# Fitting a nanobody to a nuclear transport factor 2 family protein

How does a binder cover greasy side chains when charged ones crowd around them? This site, on a nuclear transport factor 2 family protein from Alphaproteobacteria, mixes leucine, valine and aromatic rings with basic and acidic groups, so a nanobody must match both shape and polarity. All structures and binding outcomes here are computer predictions, not measurements.

Target: MLIYTEMEAAMRTDDADRYAALLAENFEYVRHKSQDTIGREAMRNLLTKVWRPGNRTIEDLRCLYENDDILVVHTTLSFASGSREGAMIVHHKRDGLIVRAESGVSDLSDGARPGSVPQRIPTHSAAPGSGPIPHETSI

Starting nanobody: QVQLVESGGGLVQSGDSLRLSCTASGRTDYIEVTGWYRQAPGKRRELVADIFSNGVLEYADSVKGRFTISRDNTKDTVYLQMNSLKPEDTAVYYCNAAMDSDMREYWGKGTQVTVSS

Structure prediction before any mutation:
């Protein structure tokens, strides 16, 4: 079952409850920096805090691949704070619901917006051979 | 990565004021929202007030006009000024900081506010 269209709608309207409806009861989001996971209810509560109209802007949002088992999304986000990030998020699905998500994020906010790159690229969880990597973002 | 330390709680009488402080340390530059939550005995934790990095403020209806949230970026400190306190404001008050990156949030240990009638 394909779910990207519903996920996109939730993301573009800052609708944390609509996004959470795509998550299985046993959902886990992998938090790499904390080396733990958070579940469906914690994700919904966190998104409710940070997904507010005027706080974030989607600069890019694309489905890179989807089948019955996985959904891969790329997004570039900017925030009212001035931070920017790009993310690639892999969602593992079961029975049309997301059971696990994990992401790679590049922080784009070290330069002036848009497109500035500092003389020294900050150390992040960067893919080899990439430019600045989007800061990790939640879905 | 981010540590939050609350201070300023105490025992006061109805009608009194208190100011709570929440000082953040660590990687504070990615915090997108800092807020105060409270939990009274037997109740769920509820939002009291928050302040976004762009200066937008949010208040629970029960505290509007009595409480004020503010920020001093030079000290990485968020304040909650609580005026005209009522016994129903009695709770443990928690500082929370949240950021979209890696779905991060942090909680302080809490500070007790007790308002006697």
């Amino acid at each position: 079952m394909l779910i990207y269209t519903e996920m996109e709608a939730a993301m573009r309207t800052d609708d944390a409850d609509r996004y959470a409806a795509l998550l299985a009861e046993n959902f886990e989001y992998v938090r790499h920096k904390s080396q733990d996971t958070i579940g469906r209810e914690a994700m919904r509560n966190l998104l409710t805090k940070v997904w507010r109209p005027g706080n974030r802007t989607i600069e890019d949002l694309r489905c890179l691949y989807e089948n019955d088992d996985i959904l891969v999304v790329h997004t570039t986000l900017s925030f009212a704070s001035g931070s920017r990030e790009g993310a690639m998020i892999v969602h593992h699905k079961r029975d049309g619901l997301i059971v696990r998500a994990e992401s790679g994020v590049s922080d784009l906010s070290d330069g002036a917006r848009p497109g500035s790159v500092p003389q020294r690229i900050p150390t992040h969880s960067a893919a080899p051979g990439s430019g600045p990597i989007p800061h990790e973002t939640s879905i | 990565q981010v540590q939050l330390v609350e201070s300023g709680g105490g025992l006061v009488q109805s009608g009194d004021s208190l100011r709570l402080s929440c000082t953040a340390s660590g990687r504070t530059d990615y915090i997108e929202v800092t807020g105060w939550y409270r939990q009274a005995p037997g109740k769920r934790r509820e939002l009291v007030a928050d302040i976004f990095s762009n200066g937008v403020l949010e208040y629970a209806d029960s505290v509007k006009g009595r409480f004020t949230i503010s920020r001093d970026n030079t000290k990485d400190t968020v304040y909650l000024q609580m005026n005209s306190l009522k016994p129903e404001d009695t709770a443990v008050y928690y500082c929370n900081a949240a950021m979209d990156s890696d779905m991060r949030e942090y909680w302080g240990k809490g500070t007790q506010v007790t308002v006697s009638s």

Numbering runs sequentially along each chain, without an antibody scheme. Edits are always to the nanobody, and each variant is built from and compared with the current lead, initially the starting sequence.

## Around the three binding loops

What's the verdict on S53Y with S101R? Unfavourable, with weaker predicted binding. In CDR2, S53 rests against target S81, and tyrosine also reaches A80. In CDR3, S101 only grazes the target, whereas arginine forms a salt bridge with its D107. The pose shifts, however, so these gains may come at the expense of the overall fit.

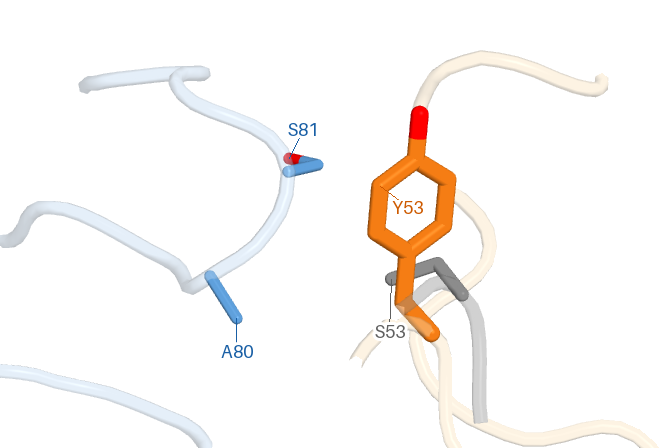
S53Y beside target A80 and S81, with the old side chain gray, the new one orange and target residues blue. Throughout, dashed lines are the polar contacts of just the one model drawn; the description keeps to bonds found in a majority of the models.

Does binding get better or worse with Y30F and M103I? Worse, the model predicts. Y30 in CDR1 hydrogen-bonds to target D107, and phenylalanine lacks its hydroxyl. M103 in CDR3 nestles among target Y29, M43, L46 and L47, where branched isoleucine may fit less easily. The variant has no reliable pose, and either edit could be responsible.

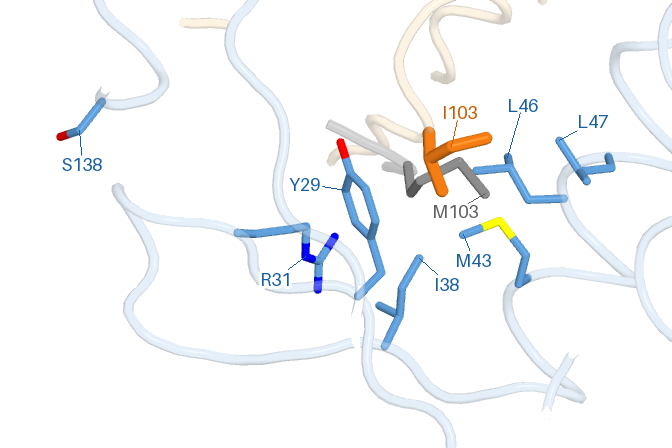
M103I among target Y29, M43, L46 and L47.

Is the D50Y and N54V variant worse at binding than the current lead? Yes, it is predicted to be worse. Of these CDR2 residues, D50 has no lasting target contact and N54 lies against target A80. Both edits give up polar groups, but without a dependable pose the cause stays unclear.

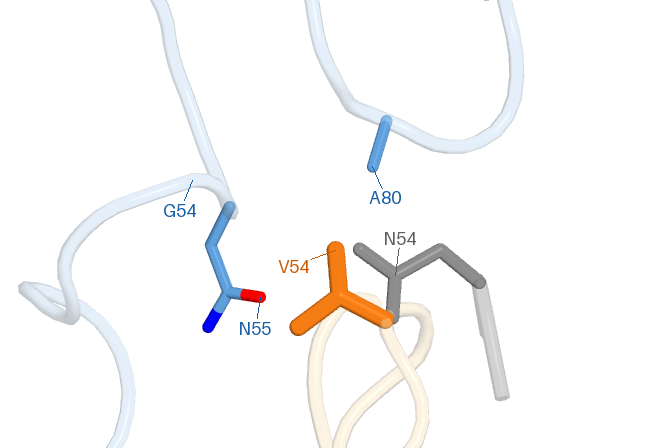
N54V near target G54, N55 and A80.

How would you characterise the impact of A98W? The modelled complex is strongly destabilised. This CDR3 alanine just brushes target L46, K49 and V50. With tryptophan the model cannot place the nanobody confidently, suggesting too little room for a large ring.

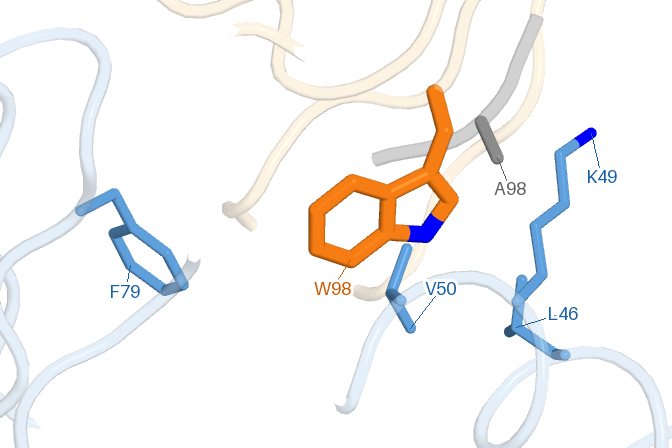
A98W facing target L46, K49, V50 and F79.

What's the verdict on M99L with D100R? Predicted binding weakens. In CDR3, M99 skims target L46 and V50, while D100 touches F79 close to the like-charged E85. Arginine might seem a remedy for that repulsion, yet no convincing pose emerges, and the two edits cannot be judged separately.

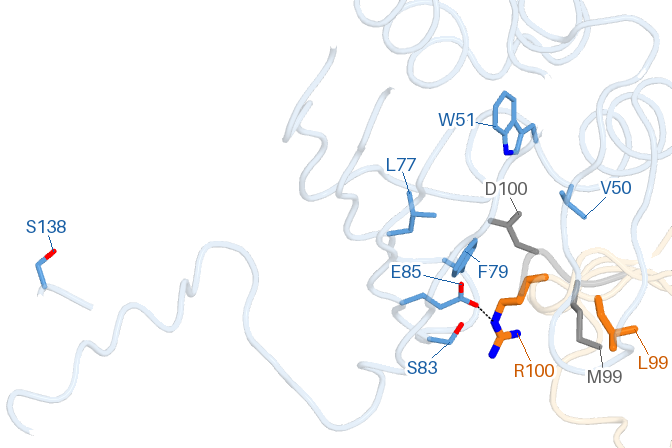
D100R and M99L near target V50, W51, F79 and E85.

Can you tell whether binding gets worse or better with N96T and R104S? Much worse, by prediction. In CDR3, N96 hydrogen-bonds to target K49, and R104 lies against K33 despite their shared charge. The shorter replacements may fall short of these partners, although the pose is too uncertain to tell.

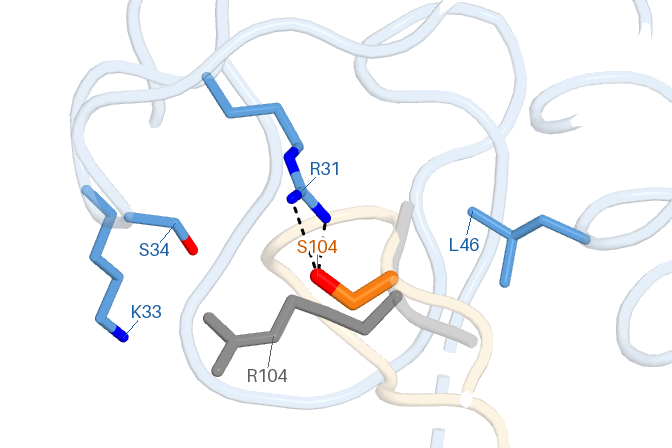
R104S near target R31, K33 and S34.

## Near target F79 and E85

Is the E32Q and S101K variant worse at binding than the current lead? No, it is predicted to be far better, and it becomes the lead. E32 in CDR1 touches target F79. Glutamine keeps that contact, adds V50 and makes a backbone hydrogen bond with N55. K101 settles against target E85, which serine scarcely reached.

Elsewhere, nanobody R27 gains a salt bridge to target D107, and nanobody D29 gains backbone hydrogen bonds to S81 and S83, while a few contacts lapse. Removing a charge beside hydrophobic residues and adding a positive one near an acid could both help.

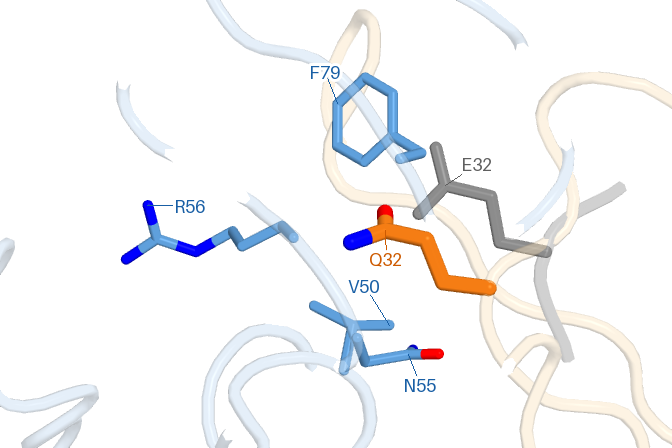
E32Q beside target V50, N55 and F79.

How does K101H affect the bound state? The model has it stabilised, and this variant takes the lead. Lysine lies against target E85, whereas histidine also hydrogen-bonds to it. Nanobody Y30 gains contact with target R84, and D100 with V50. This single edit suggests that a well-placed hydrogen bond can serve better here than a flexible positive charge.

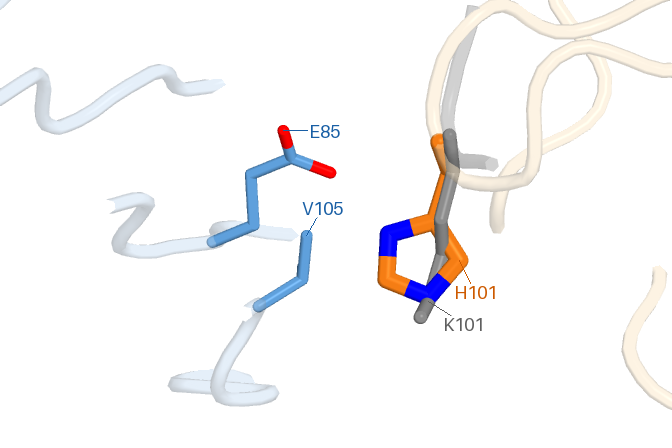
K101H beside target E85 and V105.

What's the verdict on Q32E with M103I? Strongly unfavourable for predicted binding. Glutamate still meets target F79 and N55 but loses V50, and nanobody Y30 loses R84 and E85. Isoleucine keeps methionine's contacts and adds target I38. The visible losses centre on CDR1, hinting at the restored charge, though M103I is not cleared.

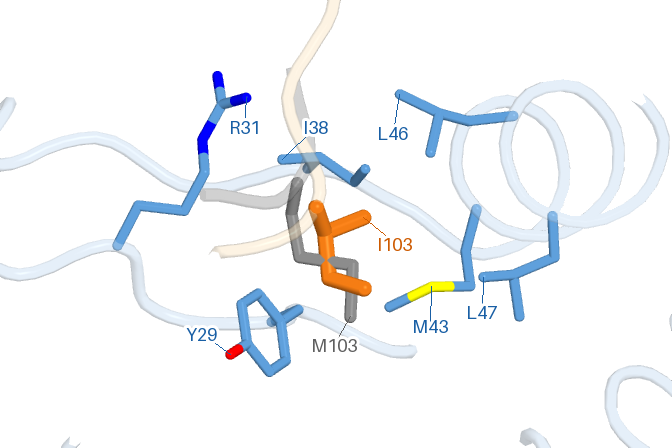
M103I among target Y29, I38, M43 and L46.

Does binding get better or worse with R27Y and H101Q? The prediction is far worse. R27 in CDR1 loses its salt bridge, as tyrosine hardly reaches target D107. Glutamine preserves histidine's hydrogen bond to target E85 and adds contact with V105. The missing bridge is therefore the likelier cause, though it is not tested alone.

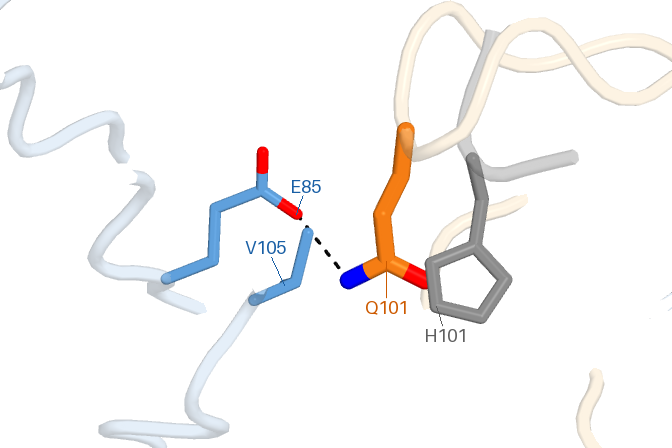
H101Q beside target E85 and V105.

## The target's 50s loop and the R31 edge

Is the N54L variant worse at binding than the current lead? Yes, it is expected to be much worse. N54 in CDR2 now hydrogen-bonds to the backbone of target P53 and, through its own backbone, to N55. Leucine touches G54 and A80 but makes neither bond, and nanobody Q32 loses its bond to N55 too. A new salt bridge from D100 to target R56 does not compensate. This loop appears to want a polar partner, consistent with the earlier valine variant.

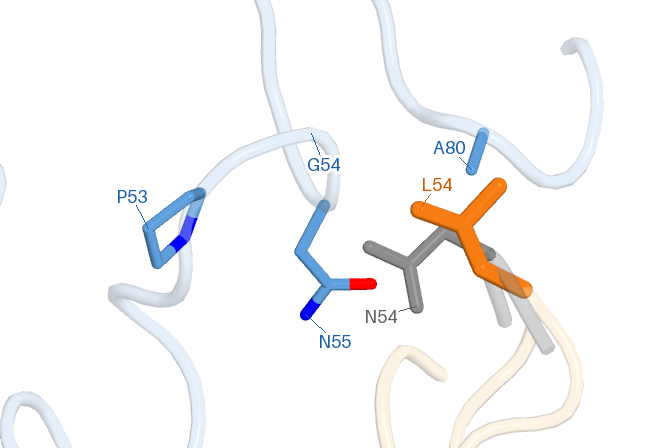
N54L against target P53, G54, N55 and A80.

How would you characterise the impact of E58W with R104W? The bound state is greatly destabilised in the model. E58 in CDR2 forms a salt bridge with target R52, while R104 lies along R31 and hydrogen-bonds to S34. Tryptophans cannot pair charges and may be too bulky here, but no trustworthy pose is available to check.

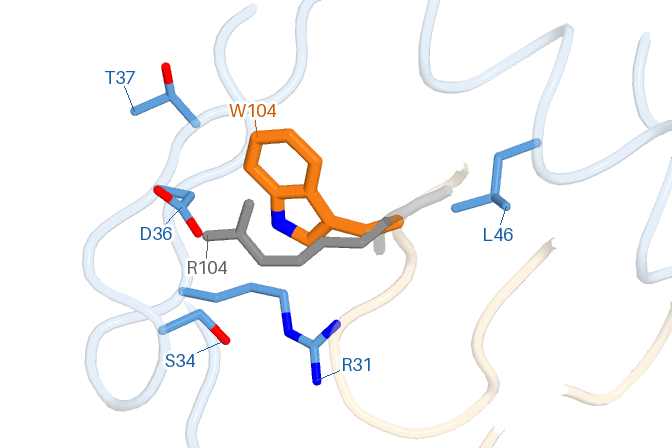
R104W near target R31, S34 and D36.

What's the verdict on D102T? Predicted binding is far weaker, and the pose becomes uncertain. This CDR3 aspartate makes only glancing contact with target R31, so the contacts do not explain the result. It may help shape the loop.

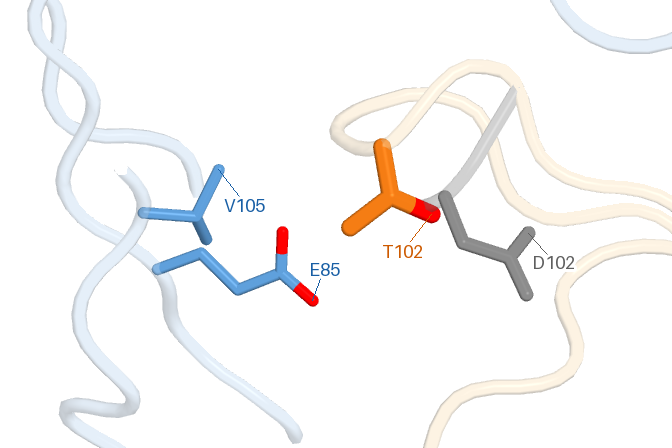
D102T, shown with target E85 and V105.

## Between target R56 and S81

With S53A and D100E, does binding to the target get worse or better? Better, the model predicts, and both enter the lead. Alanine gives up serine's side-chain hydrogen bond to target N55, keeps the backbone one and fits against A80 and S81. D100 touches target V50 and hydrogen-bonds to W51. Glutamate, one carbon longer, retains that bond and trades V50 for F79 and a salt bridge with R56. The extra reach plausibly helps, though alanine may contribute too.

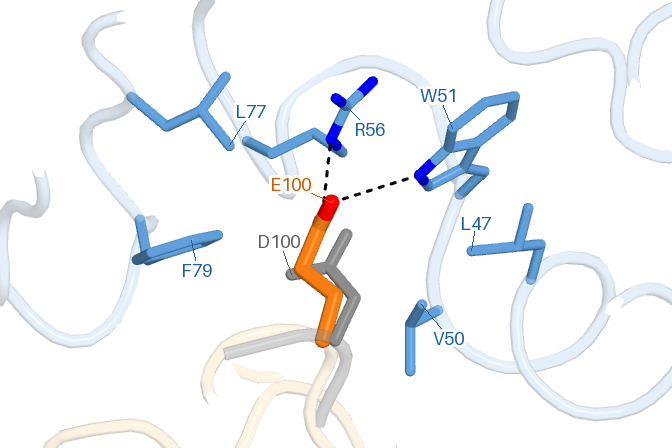
D100E beside target V50, W51, R56 and F79.

Is the I31W and Q32E variant worse at binding than the current lead? Yes, far worse in the prediction. In CDR1, tryptophan merely grazes target S81, as isoleucine does. Glutamate keeps V50 and F79 but loses the backbone bond to N55. Nanobody R27 and D29 also lose their bonds to target D107, S81 and S83. Both variants restoring E32 fare badly, which points to its charge, although each carries a second edit.

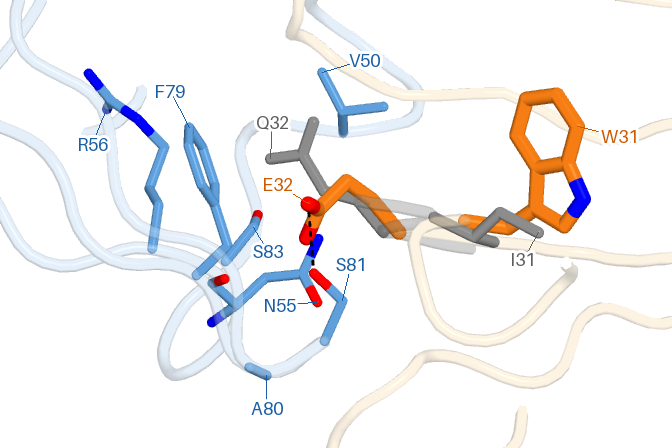
Q32E and I31W near target V50, N55, F79 and S81.

## What this target wants

The best design carries E32Q, S53A, D100E and S101H. It has a confidently modelled interface and is predicted to bind far better than the start.

Final nanobody: QVQLVESGGGLVQSGDSLRLSCTASGRTDYIQVTGWYRQAPGKRRELVADIFANGVLEYADSVKGRFTISRDNTKDTVYLQMNSLKPEDTAVYYCNAAMEHDMREYWGKGTQVTVSS

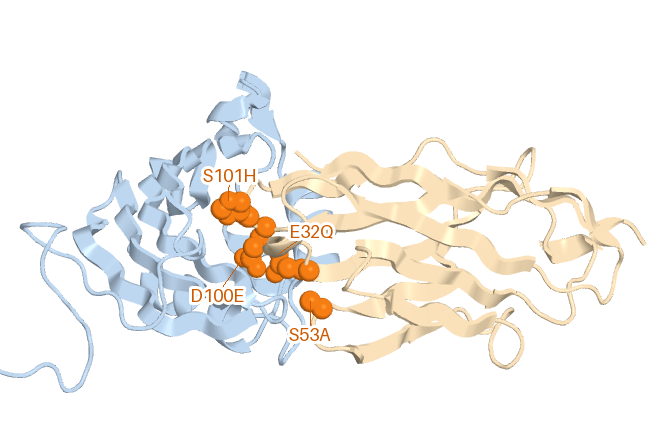
The final complex, with the target pale blue, the nanobody pale orange and side chains that differ from the start as orange spheres.

The predictions favour a hydrophobic contact supported by precisely placed polar groups. Nanobody M103 sits among target Y29, M43 and L46, while Y30 spans F79 and S83 to E85 and hydrogen-bonds to D107 and S109. Salt bridges join nanobody R27, E58, E100 and E105 to target D107, R52, R56 and K49, respectively.

Single edits give the clearest preferences: histidine over lysine at nanobody position 101, asparagine over leucine at 54, alanine over tryptophan at 98 and aspartate over threonine at 102. Paired edits suggest neutral glutamine at 32, a small residue at 53 and a long acidic one at 100, and support keeping N96 and R104.

The predictions discourage trading salt bridges or hydrogen bonds for hydrophobic bulk, placing an acid at 32, and assuming that a residue with little target contact is free to change.